# Reshaping a minibinder for a Rap1a-domain protein

The target was a Rap1a immunity protein domain-containing protein from Gammaproteobacteria, and the sequence used may represent just one domain. The site was a largely helical surface where positively charged side chains border a hydrophobic patch.

Target sequence: MTRITSTLLFALLSTSAYAITEAQFESVRALGKLNGTALNCKYIDETRRMKRSLVSTVPKLRVIGEAFDQSTNDAFLEIISNRQPCPSESTLSQQVDHAIQALSTKFAETPTTLLPKP

Starting minibinder, 88 residues: DEEKEIARKIIVQMAKFMIENPANEDQKGFFEWFFKTELNDDDLLGLLKVVHKALLENFSDEQYEEAMKEVEKVVSKEELEEILKKVQ

Backbone model:
């Protein structure tokens, strides 16, 4: 009586892997840098626009949110440490518009789903 | 006001659904990150628009209908239809 040892081939689990390019991470970090400025200058409408652009544009991955937050925190601390003056809200708004457009372009140029990390 | 409270109730139910029914842990983490502070936002209609679009784009049609059934437990169908039409 042969017993079939259940060496189940669970190695056949296909998981979708997101491969976020460095250019895509850079676009997220550029947005986070502006968010650090907006937070320091209390431009709440700009902080709102930037965070909402991420949910509308990027793959829904924790690492993207973390990259945005880390870049935000780094920029905020740099601004405070160097006592950098605030730009006008209209100046920052134009920079945010360009960064949101760059974000949309970078995530539209390269499909990030199903690409393994090299 | 009353419209903002209706929007808040809807957003809370949608956020709860998205966090409790993620496709994977990465998606769960993204929505947990997003909703960490957004529920206290003064612009609840704008937030509802963004959240509703995220629900449509990141969940199946079946999951969307399940989420909307949960929303109807806290607002009337008429209230839901009216406010979604307003924010598209």
């Amino acid at each position: 009586m042969t017993r079939i040892t259940s060496t189940l081939l669970f190695a056949l689990l296909s998981t979708s892997a997101y491969a976020i390019t460095e250019a895509q991470f850079e676009s997220v970090r550029a947005l986070g840098k502006l968010n650090g400025t907006a937070l320091n200058c209390k431009y709440i409408d700009e902080t709102r626009r930037m965070k909402r652009s991420l949910v509308s544009t990027v793959p829904k991955l924790r690492v993207i949110g973390e990259a945005f937050d880390q870049s935000t925190n780094d920029a905020f601390l740099e601004i405070i440490s160097n006592r950098q003056p605030c730009p006008s809200e209209s100046t920052l708004s134009q920079q945010v518009d360009h960064a949101i457009q760059a974000l949309s372009t970078k995530f539209a140029e390269t499909p990030t789903t199903l690409l393994p990390k090299p | 006001d009353e419209e903002k409270e209706i929007a808040r109730k809807i957003i809370v139910q949608m956020a709860k659904f998205m966090i409790e029914n993620p496709a994977n842990e990465d998606q769960k983490g993204f929505f947990e990150w997003f909703f960490k502070t957004e529920l206290n936002d003064d612009d609840l209609l704008g937030l509802l628009k963004v959240v509703h679009k995220a629900l449509l784009e990141n969940f199946s049609d079946e999951q969307y209908e399940e989420a909307m059934k949960e929303v109807e437990k806290v607002v009337s169908k008429e209230e839901l239809e009216e406010i979604l039409k307003k924010v598209q």

All structures and outcomes here came from computation, with no affinity measured in an experiment.

In the starting model, the binder's second helix laid F30, W33 and F34 across a patch that included target residues L54, V55, V58, L61 and F68. Binder E32 paired with target R62, while E38, D41 and D43 in the following binder loop met the target's R48, K51 and R52.

Each mutant was built from and compared with the baseline, the best design up to that point. Its changes were kept only if it improved on that baseline. All changes were in the binder.

## 1. D26F/F30M/E32D

D26F/F30M/E32D was predicted to be very harmful. In the baseline, binder D26 lay against target L61, F30 nestled among target V55, V58, K60 and L61, and E32 formed a salt bridge with target R62. The mutant could not be placed reliably on the target. Losing the aromatic ring or shortening the acid may have hurt, but the three effects could not be separated.

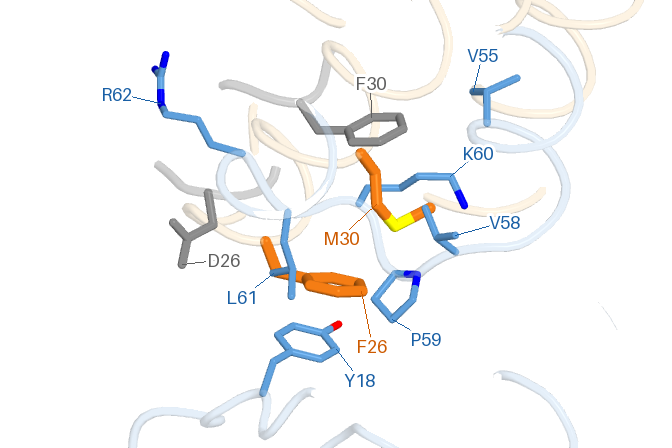
F30M and D26F overlaid on the earlier pose, with old side chains in gray, new ones in orange, and target residues including V55, V58, K60 and L61 in blue. These views use one predicted model apiece and draw its polar contacts as dashes; the text goes by what most predictions agree on, which may be fewer bonds.

## 2. I11V/K28R/D43N

With I11V/K28R/D43N, the modelled interaction stayed about the same, and the baseline was retained. Binder positions 11 and 28 had no consistent target contact before or after. N43 replaced the aspartate's salt bridge to target R52 with a hydrogen bond and still rested on target R48, suggesting that a neutral polar group could serve here. Binder K36 also lost its salt bridge to target D69, while binder L47 gained contact with target R52.

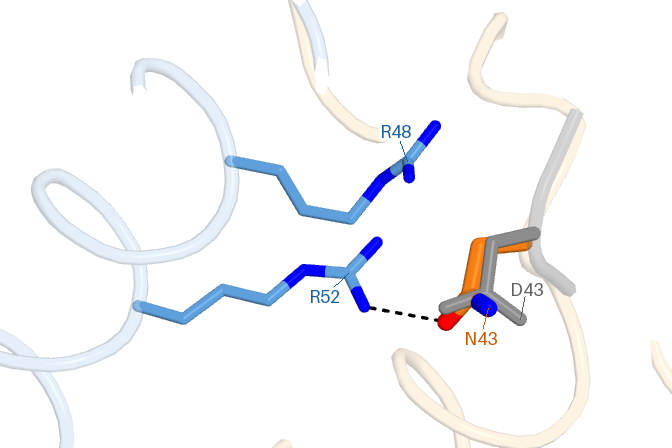
D43N beside target R48 and R52.

## 3. E25D/E32K

E25D/E32K was expected to reduce affinity. Binder E25 had only grazed target R62, and D25 made a backbone hydrogen bond to it. K32, however, lost the glutamate's salt bridge to that arginine and found no other partner. Putting a positive charge where a negative one had met the arginine was the likelier source of the loss.

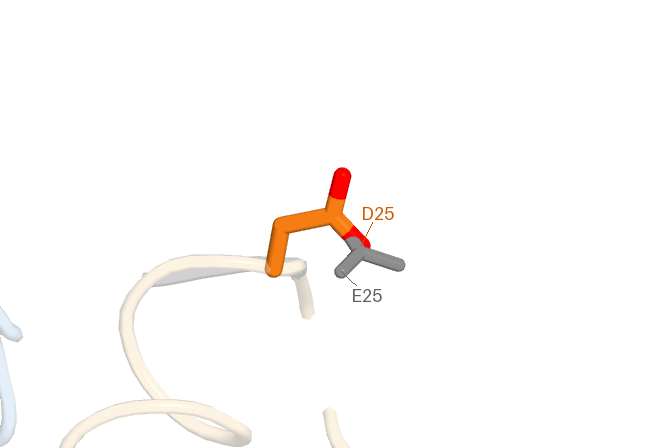
E25D, with no target residue near enough to be drawn.

## 4. D41T/D42S/N58L

The D41T/D42S/N58L mutant was predicted to bind much more weakly. Binder D41's salt bridges to target R48 and R52 became hydrogen bonds from threonine. S42 hydrogen-bonded to target R48, and L58 lay against target K60 as the asparagine had. Among other shifts, binder D43 lost its backbone hydrogen bond to target R52. Stripping negative charge from a loop facing arginines probably cost more than the new hydrogen bonds returned.

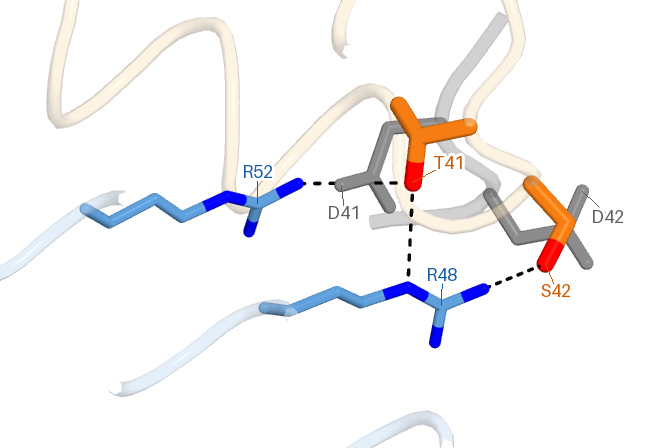
D41T and D42S with target R48 and R52.

## 5. W33S/K36H

The modelled interaction got far weaker with W33S/K36H. Binder W33 had touched target K51, L54, G65, F68 and D69, with hydrogen bonds to D69 and the G65 backbone, while binder K36 had paired with target D69. No dependable bound arrangement emerged for the mutant. Mutant 2 had shed the K36 salt bridge without an overall penalty, so suspicion fell mainly on serine, which cannot fill the space of an indole ring.

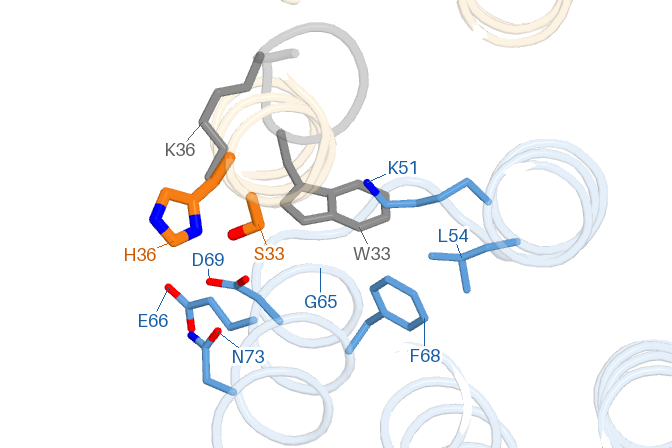
W33S and K36H with target residues including K51, L54, G65, F68 and D69.

## 6. G29E/N40D

G29E/N40D was predicted to be harmful. Where the binder's glycine had scarcely reached target R62, E29 lay against it and formed a salt bridge. But binder E32 lost its own bridge to that arginine, and binder D26 lost its backbone hydrogen bond to it. Position 40 stayed out of regular contact. The added acid seemed to compete with existing partners, showing how a new salt bridge can accompany a net loss.

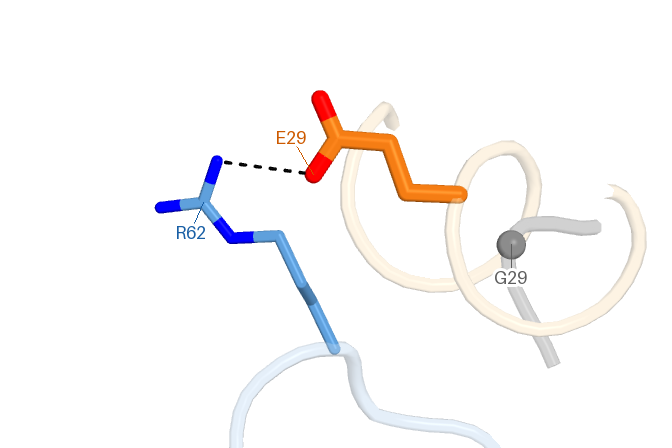
G29E next to target R62.

## 7. Q27Y/F30M

Q27Y/F30M was expected to reduce affinity sharply. Binder Q27 had shared a main-chain hydrogen bond with target K60, and F30 had occupied the adjacent hydrophobic patch. The mutant's placement was too uncertain to read new contacts. As in mutant 1, flexible methionine may have been a poor substitute for a flat ring, although F30M was accompanied by other changes both times.

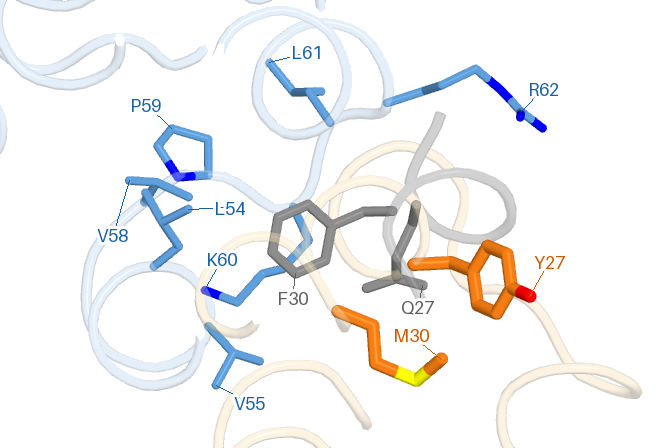
F30M and Q27Y superimposed on the earlier pose, near target V55, V58, K60 and L61.

## 8. D26N/F34V/L47F

Predicted binding fell steeply for D26N/F34V/L47F. Previously, binder D26 had contacted target L61 and R62, F34 had covered target K51 and V55, and L47 had just brushed target R52. The model gave no trustworthy complex afterward. Valine is smaller than phenylalanine and less comfortable in a helix, making F34V a plausible but unproven cause.

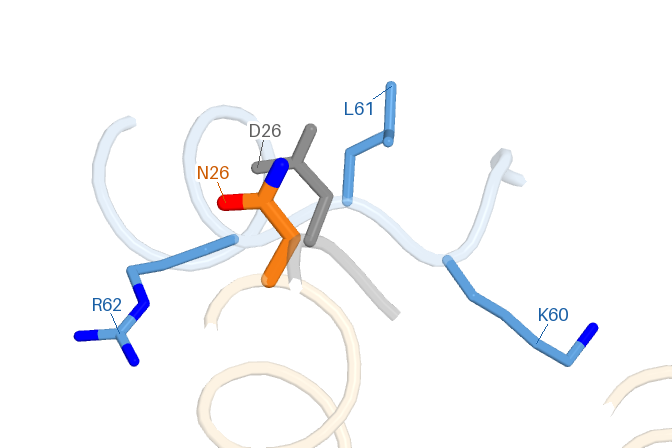
D26N with target K60, L61 and R62.

## 9. Q13A/F31W/V71A

The Q13A/F31W/V71A mutant was predicted to bind more tightly and became the baseline. Binder W31 leaned on target K60, as F31 had, while positions 13 and 71 made no lasting target contact in either form. Binder W33 lost its backbone hydrogen bond to target K51. A broader ring may cover the lysine's hydrocarbon stem better, and the alanines may favor their helices, but the gain belonged to the three changes together.

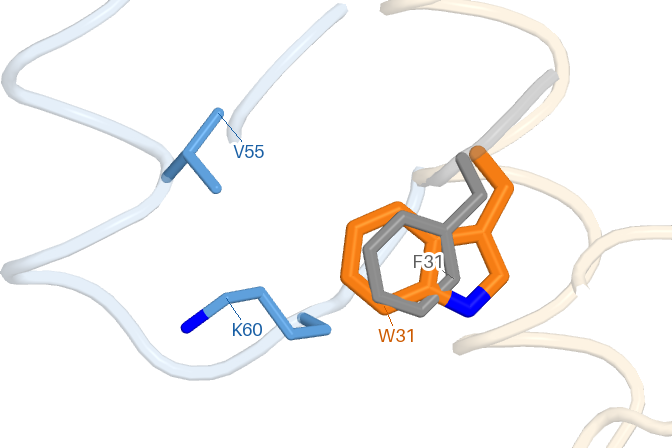
F31W alongside target V55 and K60.

## 10. F30R/F34P/L47F

F30R/F34P/L47F was predicted to be severely harmful. It removed both binder phenylalanines that had rested on target V55 and enlarged a residue at the fringe of target R52, leaving no well-defined binding position. Arginine brings charge to a largely nonpolar patch flanked by basic residues, and proline disrupts helical hydrogen bonding. Either could account for the loss.

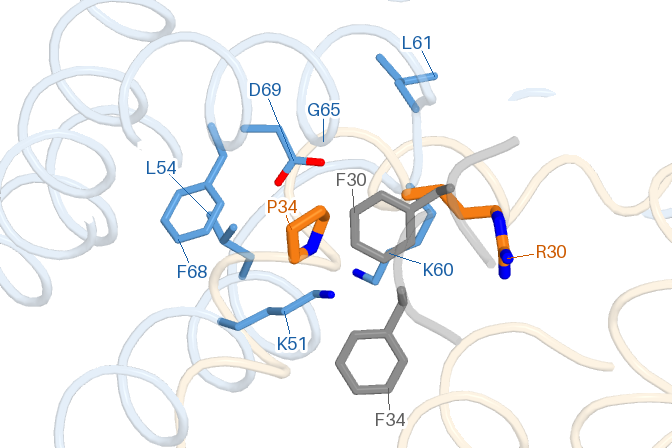
F30R and F34P placed on the earlier pose, with target residues including K51, L54, K60 and L61.

## 11. E38L/D43N/L47G

E38L/D43N/L47G made the modelled interaction much weaker. In the baseline, binder E38 formed salt bridges with target K51 and R52, D43 bridged to target R52, and L47 skimmed the same arginine. The mutant's contacts could not be assigned with confidence. Since D43N had appeared harmless in mutant 2, the lost charge at position 38 or a helix-loosening glycine at 47 seemed more likely to blame.

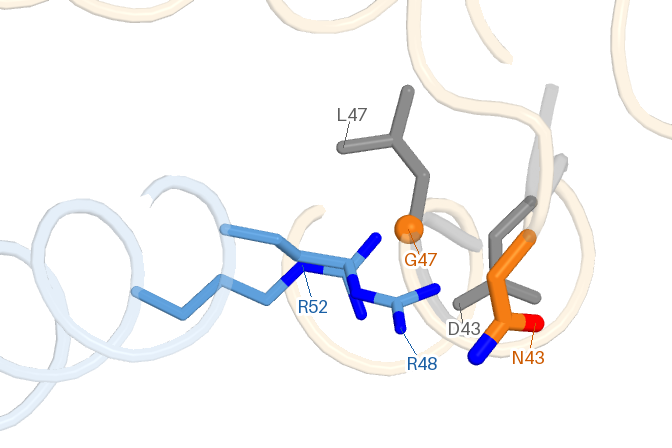
D43N and L47G near target R48 and R52.

## 12. P22Y/A23S

A large drop in affinity was expected from P22Y/A23S. Neither binder loop position held a regular target contact, before or after. Nearby, binder Q27 lost its backbone hydrogen bond to target K60 and E32 lost its bridge to target R62, although other contacts appeared, including binder W31 against target V55. The loop may have influenced how the second helix sat.

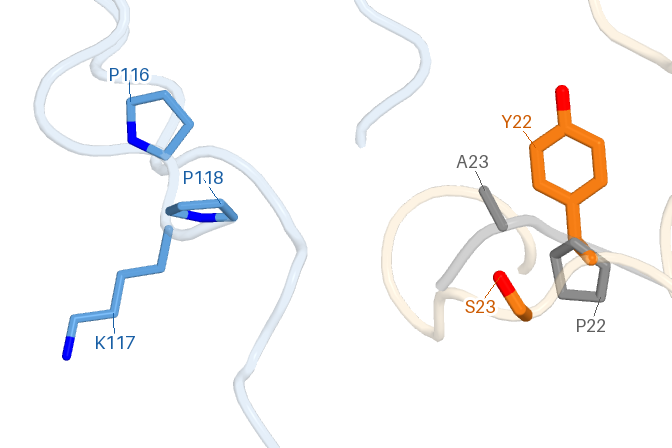
A23S and P22Y with target P116, K117 and P118.

## 13. P22L/W33Y/A54L

With P22L/W33Y/A54L, the design was predicted to bind far more weakly. Binder P22 had been off the interface and A54 only marginally touched target V55, whereas W33 had spanned the surface between target K51 and D69. No reliable complex resulted. Tyrosine may not reproduce tryptophan's breadth and hydrogen-bond geometry, though either new leucine could also have contributed.

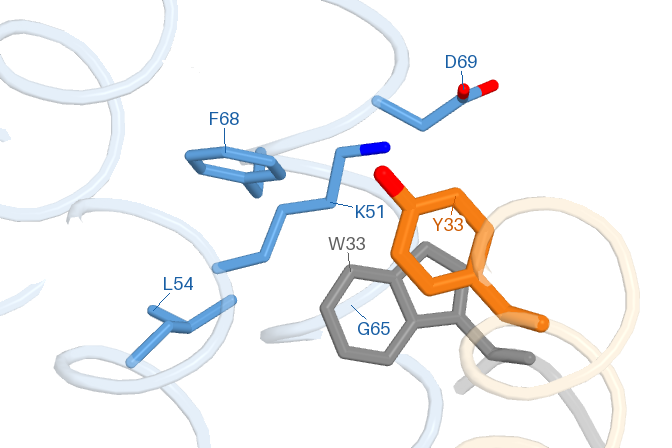
W33Y among target K51, L54, G65, F68 and D69.

## 14. E32I/D42E

E32I/D42E was predicted to be strongly harmful. Isoleucine erased the salt bridge from binder position 32 to target R62, and E42 lost the aspartate's faint contact with target R48. Binder F34's backbone hydrogen bond to target K51 also disappeared. Together with mutant 3, this suggested that the target's R62 was best served by an acid at binder position 32.

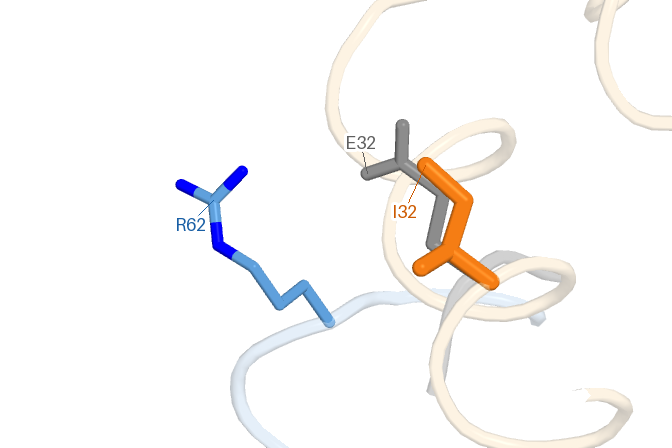
E32I beside target R62.

## 15. F30N/L47E/S60N

The computed interaction weakened greatly with F30N/L47E/S60N. Of the original binder residues, only F30 had substantial contacts, on the patch around target V55 and L61. The mutant settled into no convincing position. Small, polar asparagine was probably ill suited to that surface, in keeping with the losses whenever F30 had been replaced.

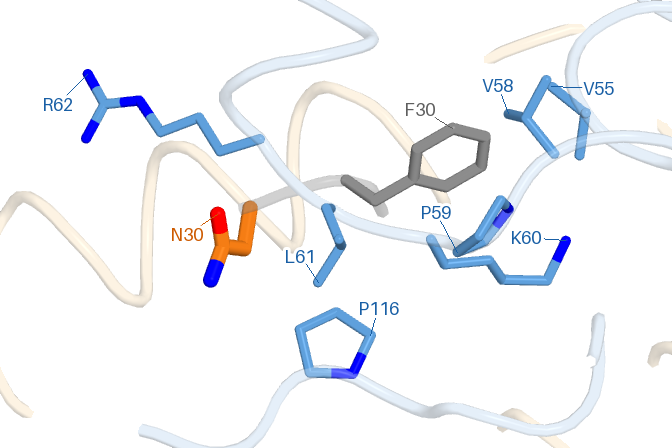
F30N with target residues including V55, V58, K60 and L61.

## 16. A54V/F59R

A54V/F59R was expected to reduce affinity substantially. Binder position 54 remained at the very edge of target V55, and position 59 had no stable target contact with either side chain. Yet binder D26 and Q27 lost their backbone hydrogen bonds to target R62 and K60, and F30 slipped off target V58, despite some new packing by Q27 and W31. Binder F59 may have supported the fold behind the interface.

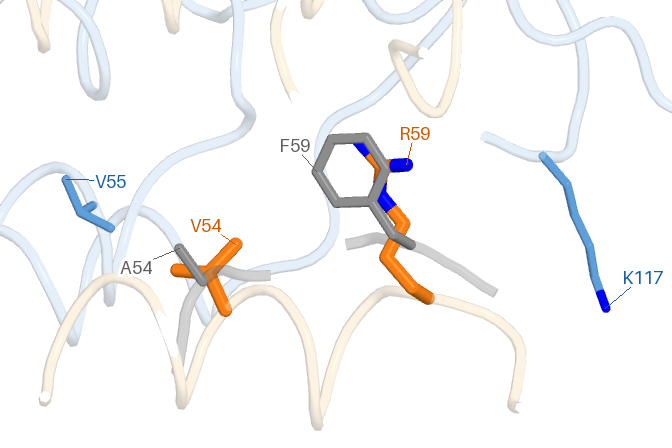
A54V and F59R with target V55 and K117.

## 17. E57N/F59L

Much weaker binding was predicted for E57N/F59L. Neither the old nor the new residues engaged the target consistently. Elsewhere, binder F30 left target V58, binder N58 left target K60, and F34 lost its backbone hydrogen bond to target K51, while W31 gained target V55. Direct contacts did not explain the result, but a structural role for binder F59 would again fit.

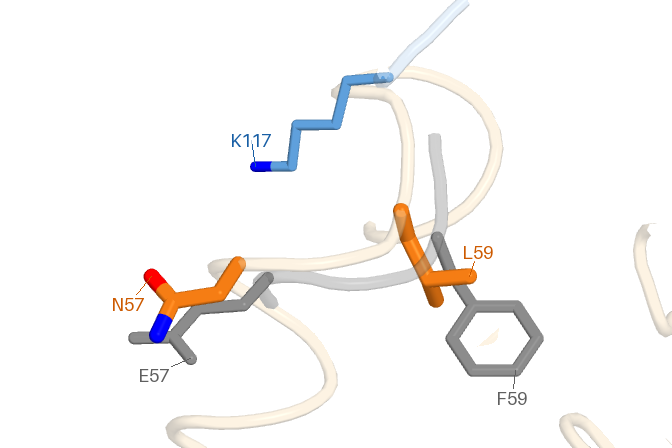
F59L and E57N with target K117.

## 18. Q27E/N58E

Q27E/N58E was predicted to be harmless, with no clear gain, so it was not kept. Binder E27 preserved the backbone hydrogen bond to target K60 and also lay against it, while E58 formed a salt bridge with that lysine. Meanwhile, binder F30 lost contact with target V55 as W31 gained it, and F34 lost its backbone hydrogen bond to target K51. These shifts may have offset the added charge pairing.

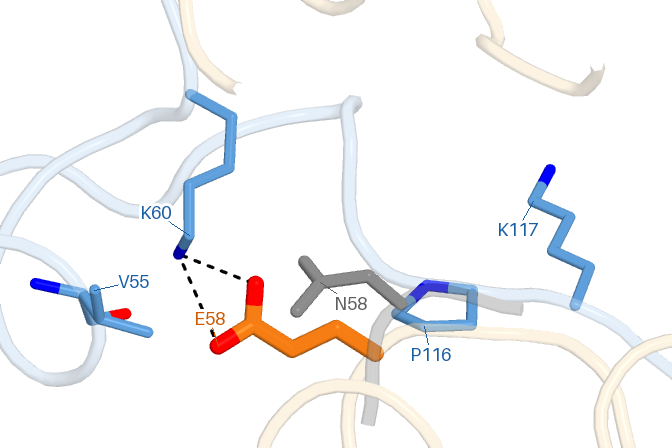
N58E with target V55, K60, P116 and K117.

## 19. P22A/T37G

P22A/T37G was expected to enhance affinity, and both changes were carried forward. Binder position 22 made no persistent target contact as proline or alanine, and G37 gave up the threonine's hydrogen bond to target K51. The contacts therefore did not explain the gain. Both changes allow more backbone freedom in loops, which might have helped neighboring residues settle.

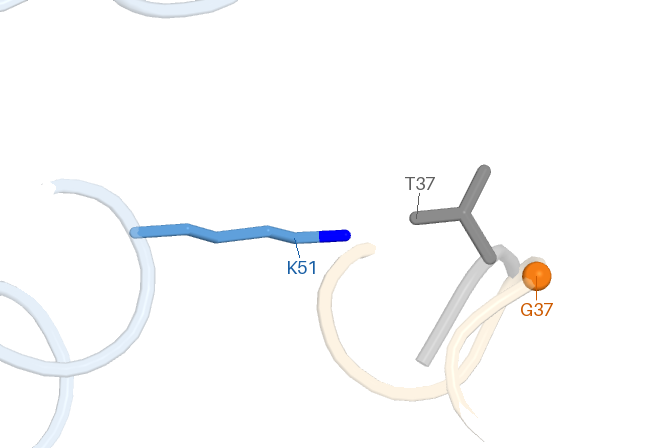
T37G near target K51.

## The resulting design

Mutant 19 was the best design overall. It carried Q13A/P22A/F31W/T37G/V71A and was predicted to bind far more tightly than the starting minibinder. Of those five positions, only 31 consistently touched the target in the confidently modelled final interface.

Final sequence: DEEKEIARKIIVAMAKFMIENAANEDQKGFWEWFFKGELNDDDLLGLLKVVHKALLENFSDEQYEEAMKEAEKVVSKEELEEILKKVQ

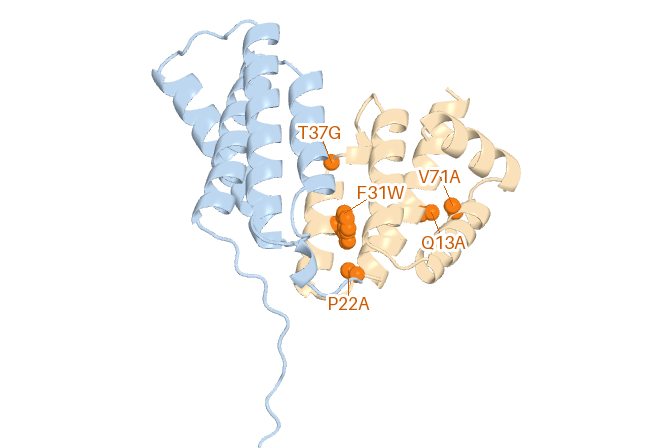
The whole final complex, with the target in pale blue, the binder in pale orange and side chains that differ from the start as orange spheres.

## What this target wants from a binder

The predictions favored an aromatic face on the binder's second helix: F30 on target V55, V58 and L61, W33 against target L54, G65, F68 and D69, and F34 over target K51, R52 and V55. Every mutant replacing one of these fared much worse, although each carried other changes too. Binder W31 and N58 flanked target K60, and V50 added nonpolar contact with target R52 and V55.

Around that core, the models favored acids facing the target's basic residues: binder E32 for target R62, E38 for target K51, and D41 for target R48 and R52. Binder position 43 appeared to accept a neutral amide, and positions 27 and 58 accepted glutamates together. Backbone hydrogen bonds from binder positions 26 and 27 held the target loop at R62 and K60.

The predictions argued against shrinking the core aromatics or making them polar, removing the key acids, crowding target R62 with another acid at binder position 29, or replacing binder F59. In the binder's loops, they favored small residues at 22 and 37 as a pair, whereas both mutants with a bulky residue at 22 were predicted to bind much more weakly.